# Fitting a nanobody to an Hpt domain

Our target is an Hpt domain-containing protein from Raoultibacter, and the sequence we use is this: MLDETQIDDLIAHGVDYRGGVERFGGNAAMFEKFIFRYLDDDHYELLVQAIEAGDAEEGFRVAHTLKGVVGNLSFASYFELLEPLTEALRAGDIDAARPLMPSVAKAHEDVTAALERTRS

Our binder is a nanobody, which starts out as this: QVQLVESGGGLVQAGGSLRLSCAASRSDLIFAIMGWYRQAPGKQRELVADITFLGDTDYADSVKGRFTIARDNAKNTAYLQMNSLKPEDTAVYYCNADPFGSAGLNLWGQGTQVTVSS

Predicted complex (target, then binder):
Amino acid sequence: MLDETQIDDLIAHGVDYRGGVERFGGNAAMFEKFIFRYLDDDHYELLVQAIEAGDAEEGFRVAHTLKGVVGNLSFASYFELLEPLTEALRAGDIDAARPLMPSVAKAHEDVTAALERTRS
Amino acid sequence: QVQLVESGGGLVQAGGSLRLSCAASRSDLIFAIMGWYRQAPGKQRELVADITFLGDTDYADSVKGRFTIARDNAKNTAYLQMNSLKPEDTAVYYCNADPFGSAGLNLWGQGTQVTVSS
Repeated sequence: MLDETQIDDLIAHGVDYRGGVERFGGNAAMFEKFIFRYLDDDHYELLVQAIEAGDAEEGFRVAHTLKGVVGNLSFASYFELLEPLTEALRAGDIDAARPLMPSVAKAHEDVTAALERTRS
Repeated sequence: QVQLVESGGGLVQAGGSLRLSCAASRSDLIFAIMGWYRQAPGKQRELVADITFLGDTDYADSVKGRFTIARDNAKNTAYLQMNSLKPEDTAVYYCNADPFGSAGLNLWGQGTQVTVSS
């Protein structure tokens, strides 16, 4: 179980902890287990690779899945940033998708760093 | 070994209904996003519907109001209820499970043919 300082750090870096626990039926232990599984997830890296390759079809598949992952984990701001990116890739528009990546990258980095600090 | 088992495809007249099932053989897939993609001859594979463990759903615009996705977490199974079928729904339907926390593992079923005759 995380203490209040750890919870505050997660919230400050994009994890809607209270909303996430509520979505898990009040099961904080299960929610806490699941957010740390994000550190082993590779969809963000696959998204970067698809964008660099100009592969909008694969980019859409991966972005759509990543949006579902971060939505389940209640990474609320990250989820919101993925919405327009996913729609650009659905439309096959790599040129519209590419400028959206810096904000997505920062959201990914923020949650990852907070999770790593908390796991120790 | 992780495995997806599909069933429920077939031939149906326009206006008819079919229900597809996809059972995942491992309990660790209960947290995967499960869904259905379809591919018609000469076309690219497209998302039809998916559902998260927590029950959030997404649908292609072309199927909204006609198709319903659901999952039974106790059976680790996703279902696609397809109503008011049209000839343009004819395709091979593929179950998909994309578990997070896996090193790029993206699982696909073998596909089931859905044919809607006019």

The site we will look at is mostly helical. The target offers aromatic and aliphatic side chains there, including F24, F34, Y38, L46, F60, V69 and L73. It also offers an acidic run of D40, D41 and D42, the arginines R23, R37, R61 and R90, and polar residues such as H43, H64, T65 and N72. We number each chain sequentially, without an antibody numbering scheme.

Every structure and every effect on binding that follows is computed, and none has been measured. In each round a script mutates the working design, meaning the best one so far, and we compare the result with it. At the outset, the calculation cannot place the nanobody on the target with any confidence.

## The binder's CDR2 and CDR3 loops

Round 1 tries D50→Y in CDR2, and it is predicted to impair binding. A short acidic side chain becomes a large aromatic one. Neither version settles into a reliable position on the target, so we have no contacts to explain the difference.

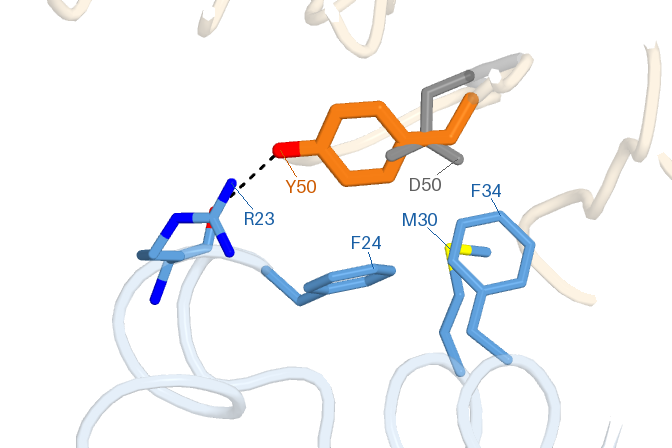
D50→Y near target R23, F24, M30 and F34, with the old binder laid onto the new pose; in the close-ups, the old side chain is gray, the new one orange and target residues blue. Each close-up shows one of several predicted models, with close polar atoms joined by dashes; the text goes by what most predictions agree on, which may be fewer bonds.

Round 2 combines L54→Y + F100→R, in CDR2 and CDR3 respectively, and the calculation disfavors the pair. One loop gains an aromatic ring while the other trades a ring for a positive charge. The placement remains uncertain, and we cannot divide the blame between the mutations.

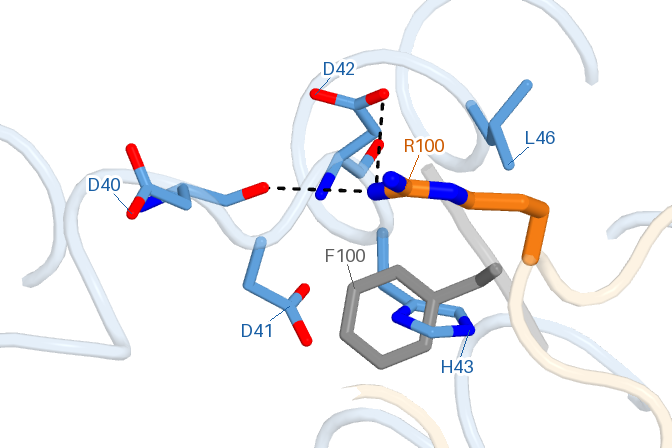
F100→R near target D40, D41, D42, H43 and L46, with the old binder laid onto the new pose.

In round 3, D98→L in CDR3 gives what is expected to be a weaker binder. Leucine branches much as aspartate does, but has no charge and no side-chain hydrogen bonds. Again there is no trustworthy interface to inspect, and we keep the starting sequence.

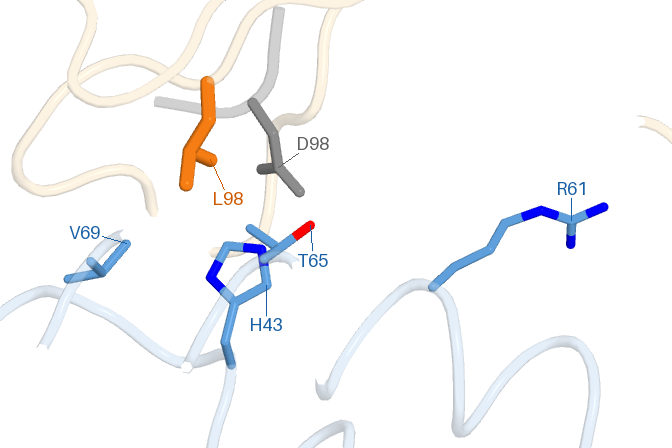
D98→L with target H43, R61, T65 and V69.

Round 4 tries D50→S in CDR2, and it is predicted to improve binding greatly. The nanobody now has a well-defined pose, in which its S50 only brushes target H64. So light a contact hardly explains so large a gain. Since tyrosine also removes the charge and does not help, a reasonable inference is that this position needs a side chain that is both small and neutral. We carry S50 forward in the working design.

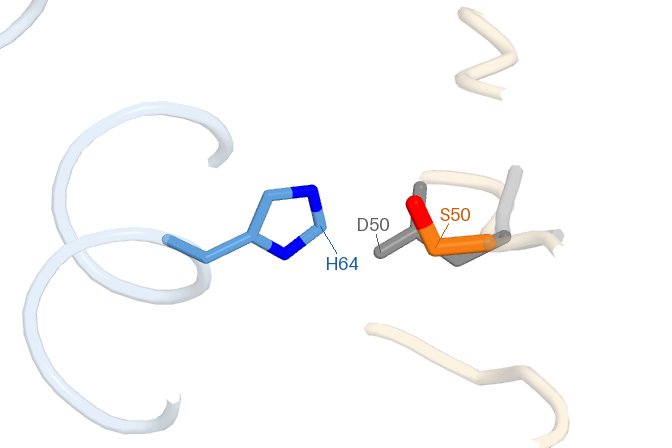
D50→S beside target H64.

## Around the target's D41, H64 and R37

Round 5 brings G101→E in CDR3, which the calculation strongly disfavors. The binder's G101 makes a backbone hydrogen bond to target D41. Glutamate keeps no lasting contact with the target, and the nanobody adopts a different pose. Repulsion from the target's acidic run may contribute, as may the loss of glycine's backbone freedom.

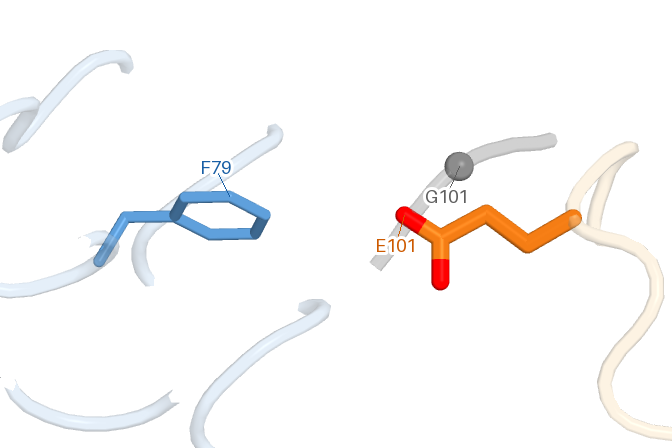
G101→E with target F79, the old binder laid onto the new pose.

With D58→T in CDR2, round 6 is expected to yield a much weaker binder. The binder's D58 hydrogen-bonds to target H64 and forms a salt bridge with target R90. With threonine, the nanobody can no longer be placed reliably. Threonine can make hydrogen bonds but cannot pair a charge with arginine, which suggests that the carboxylate helps anchor this loop.

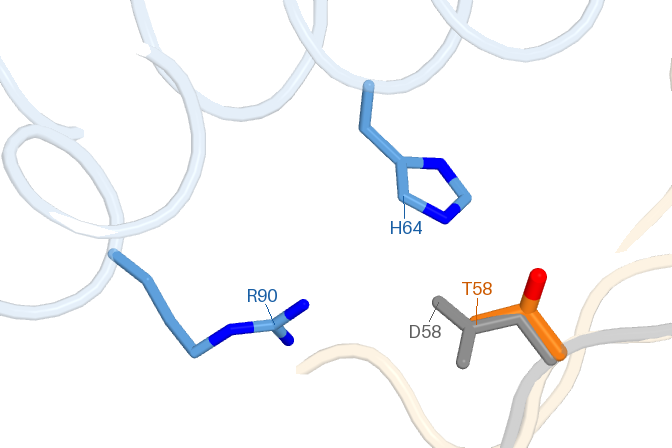
D58→T with target H64 and R90, the variant laid onto the earlier design's pose.

Round 7 tests F100→I in CDR3, and binding is predicted to be severely impaired. The binder's F100 nestles among target F34, R37, Y38, D41, V69 and L73, with a backbone hydrogen bond to R37. Isoleucine keeps that bond but packs only against F34 and R37, and the binder's F53 also loses target V69. Both side chains are hydrophobic, so shape is the likely issue: the shorter, β-branched isoleucine seems to fill this space poorly.

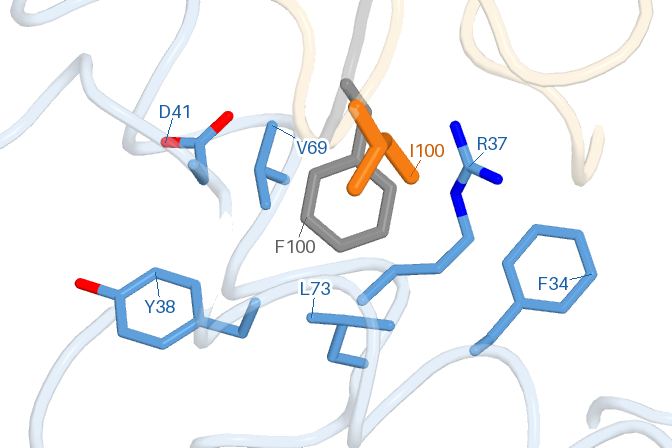
F100→I among target F34, R37, Y38, D41, V69 and L73.

## The polar patch at target H43, R61 and T65

Round 8 makes two CDR3 mutations, D98→Y + S102→N, and together they are heavily disfavored by the calculation. In the working design, D98 lies against target H43 and T65, hydrogen-bonds to both, and forms a salt bridge with target R61. The binder's S102 merely grazes target R37 and D40. The variant has no dependable pose. We may suspect the loss of D98, but this pair cannot establish that.

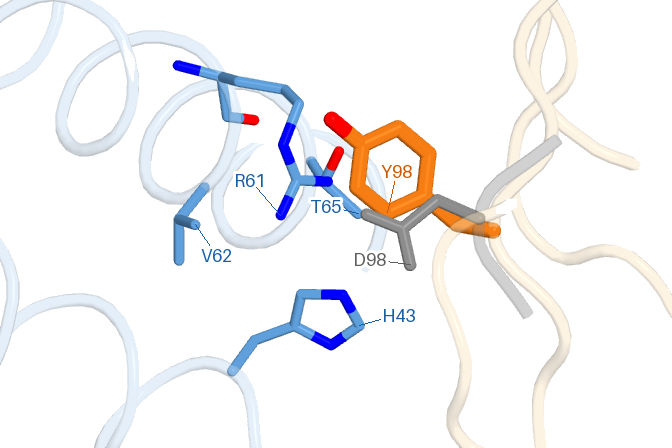
D98→Y with target H43, R61, V62 and T65, the variant laid onto the earlier design's pose.

Round 9 tries D98→Q alone, and it is predicted to impair binding sharply. Once more the defined pose disappears, so changing this position is enough to lose it. Glutamine is still polar, but it is longer and neutral. With leucine also disfavored earlier, we can infer that the patch prefers a short acid that reaches target T65 while pairing with R61. D98 stays.

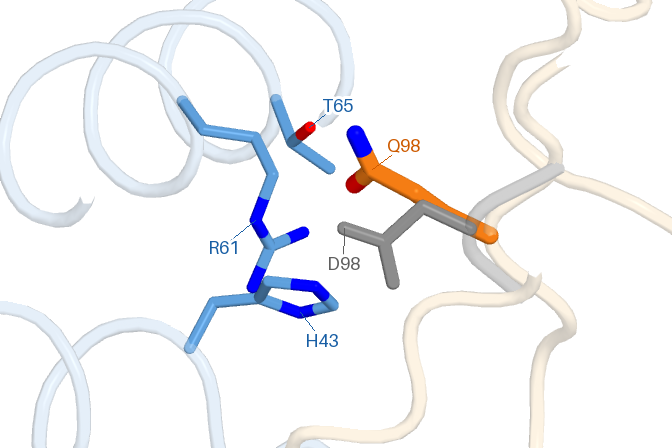
D98→Q with target H43, R61 and T65, the variant laid onto the earlier design's pose.

## The target's acidic run and its neighbors F34 and R37

Round 10 makes two CDR3 mutations, P99→G + S102→R, and the calculation favors them. Binder position 99 stays in faint contact with target D41 and H43. At position 102, serine's glancing contacts with target R37 and D40 give way to equally light ones between arginine and target D40 and D42. Meanwhile, binder I33 and F53 lose their packing against target V69.

These contacts do not account for the gain. Arginine may complement the nearby acids, and glycine may let the loop relax, but neither is tested alone. Both enter the working design.

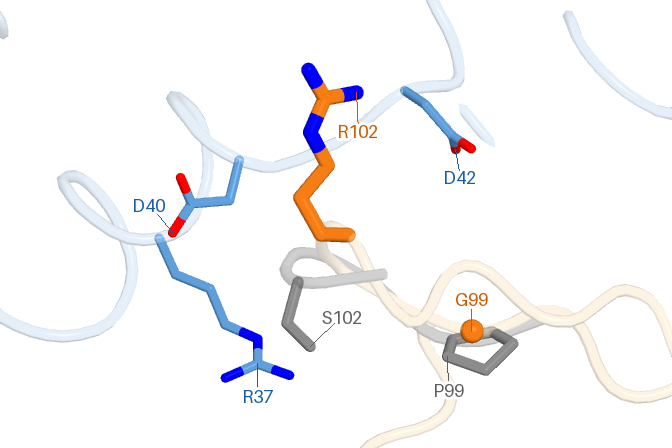
P99→G + S102→R with target R37, D40 and D42.

Round 11 pairs I30→P + G104→A, in CDR1 and CDR3, and the result is expected to be a weaker binder. The binder's I30 rests against target F34 and R37, whereas proline only skims R37. Binder position 104 gives up its slight contact with target D42, and binder F100 loses its backbone hydrogen bond to target R37. Lost packing or a more constrained backbone could be responsible. We keep neither mutation.

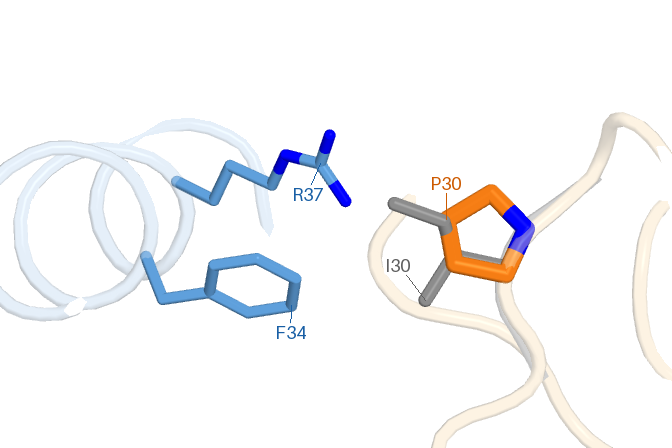
I30→P beside target F34 and R37.

In round 12, G99→R in CDR3 leaves predicted binding about the same. Where glycine lightly touches target D41 and H43, arginine puts a positive charge close to target R37. Elsewhere, binder F31 gains packing against R37, and binder I33 and F53 regain target V69. The added packing may offset the repulsion. With no clear gain, the working design keeps G99.

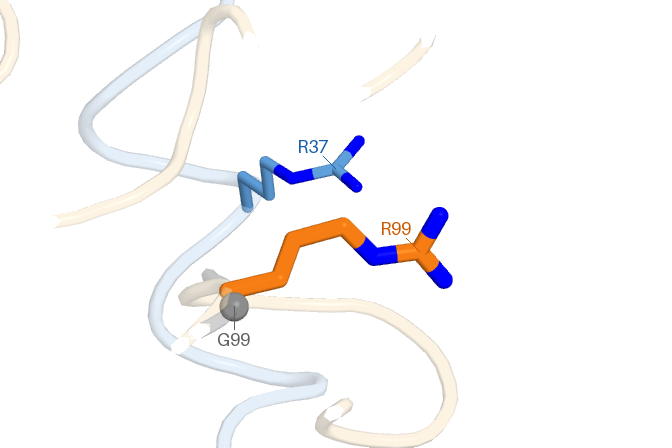
G99→R beside target R37.

Round 13 tests F100→L in CDR3, and the calculation is essentially indifferent. Leucine retains packing against target R37, Y38 and D41, but gives up F34, V69 and the backbone hydrogen bond to R37. Binder F31 picks up target F24, N72 and L73, while binder F53 loses target F34 and binder D98 loses its hydrogen bond to target T65.

Why should leucine be tolerated when its isomer isoleucine is not? It branches farther from the backbone, which may be what lets it reach target Y38 and D41. The working design differs between those rounds, though, so the comparison is imperfect. We stay with F100.

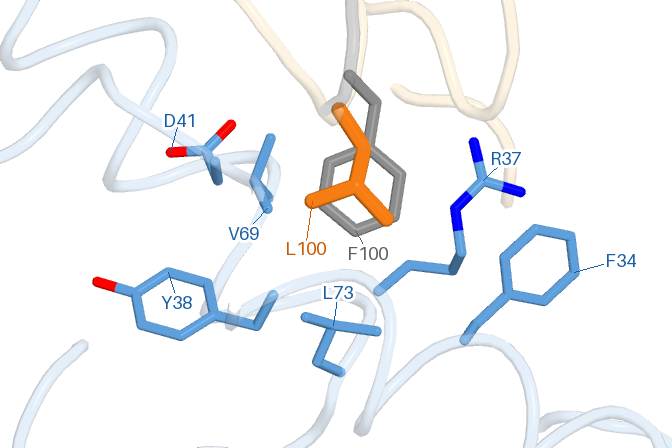
F100→L among target F34, R37, Y38, D41, V69 and L73.

## CDR3 along target D41, D42 and H43

Round 14 introduces N106→H in CDR3, which is predicted to improve binding. Asparagine lies against target R61 and hydrogen-bonds to it. Histidine changes partners, hydrogen-bonding to target D42 and packing against D42, H43 and L46. Binder G104 gains a backbone hydrogen bond to D42, and the framework's W108 now rests on target R61, although binder D98 loses its contacts with target H43. A ring that can both pack and hydrogen-bond plausibly suits this mixed surface. H106 joins the working design.

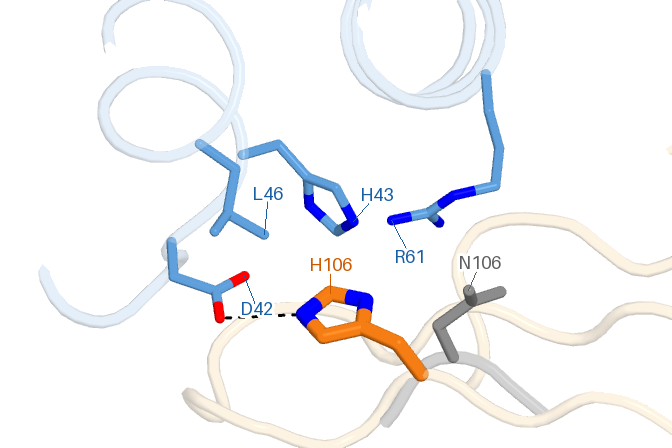
N106→H with target D42, H43, L46 and R61.

In round 15, G101→V in CDR3 is expected to make a far weaker binder. The backbone hydrogen bond to target D41 goes, leaving valine in marginal contact with target D40. Binder I30 and F100 both lose target F34, and framework Y37 loses target F60. New packing of binder F31 against target F34, and of binder T52 against target N72, apparently cannot compensate. We retain glycine.

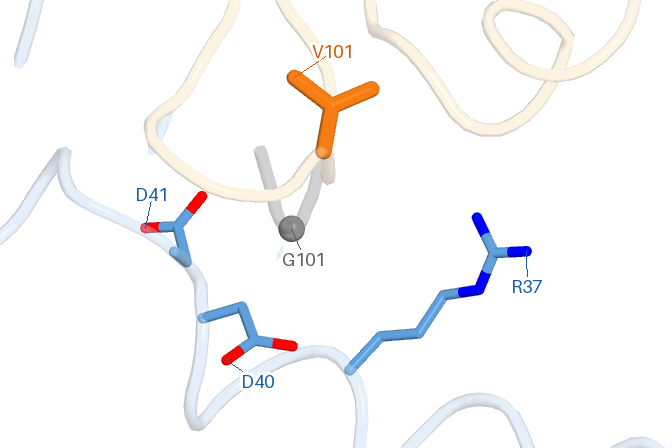
G101→V with target R37, D40 and D41.

Round 16 tries G101→K, and the calculation disfavors it by a wide margin. Lysine just reaches target D40 and D42, and the bond to D41 is lost again. Binder T52 gains packing against target N72, but the backbone hydrogen bonds from binder F100 to target R37 and from binder G104 to target D42 disappear, as does binder A103's packing against D42. Acidic, hydrophobic and basic replacements all fare badly here, which suggests that the loop depends on glycine's small size or backbone freedom.

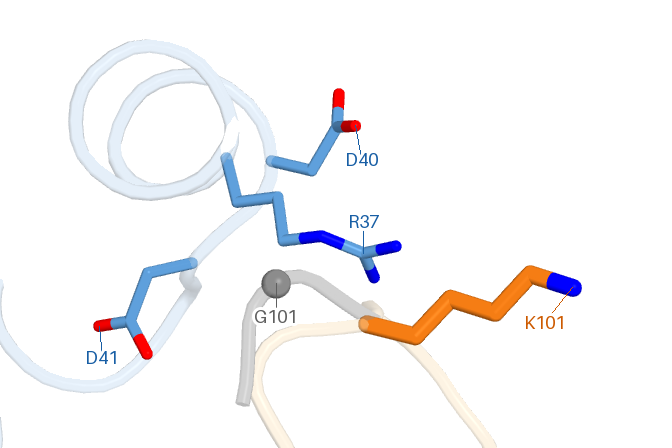
G101→K with target R37, D40 and D41.

## The whole interface

The best design overall carries D50→S + P99→G + S102→R + N106→H, and reads: QVQLVESGGGLVQAGGSLRLSCAASRSDLIFAIMGWYRQAPGKQRELVASITFLGDTDYADSVKGRFTIARDNAKNTAYLQMNSLKPEDTAVYYCNADGFGRAGLHLWGQGTQVTVSS

It is expected to be a much stronger binder than the starting nanobody, and its interface is predicted with confidence.

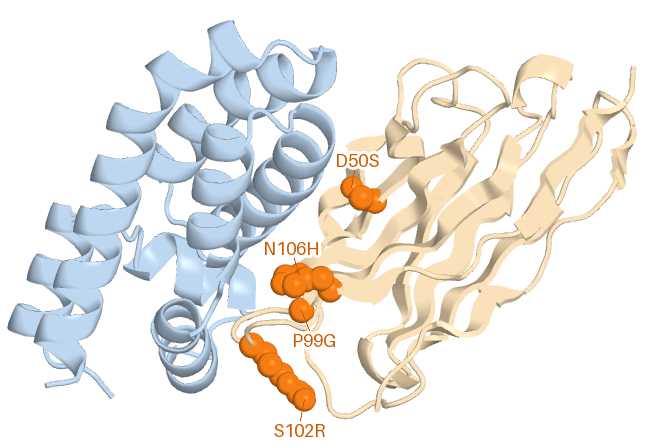
The whole final complex, with the target pale blue, the binder pale orange and the side chains that differ from the start as orange spheres.

So what does this target want? The predictions favor aspartates at binder positions 58 and 98, the first engaging target H64 and R90, the second target R61 and T65. At binder position 50 they favor a small, neutral side chain, and serine there hydrogen-bonds to target H64 in the final model.

In CDR3 they favor phenylalanine at 100, against target F34, R37, Y38, V69 and L73, with leucine a tolerated alternative. They favor glycine at 101 for its backbone bond to target D41, and histidine at 106 against target D42, H43 and L46. Binder G99 and R102 are supported only as a pair, and arginine does about as well as glycine at 99.

Other modelled contacts are less well tested. Binder I30 lies against target F34 and R37. Binder T52, F53, L54 and D56 gather around target N72, with D56 also pairing with target R23. The framework's Y37, L47 and W108 cover target F60, R61 and H64.

The predictions argue against giving up the binder's acid at 58 or 98, against aspartate or tyrosine at 50, and against isoleucine at 100. They also argue against adding a side chain at 101, even one whose charge looks like a good match for the target.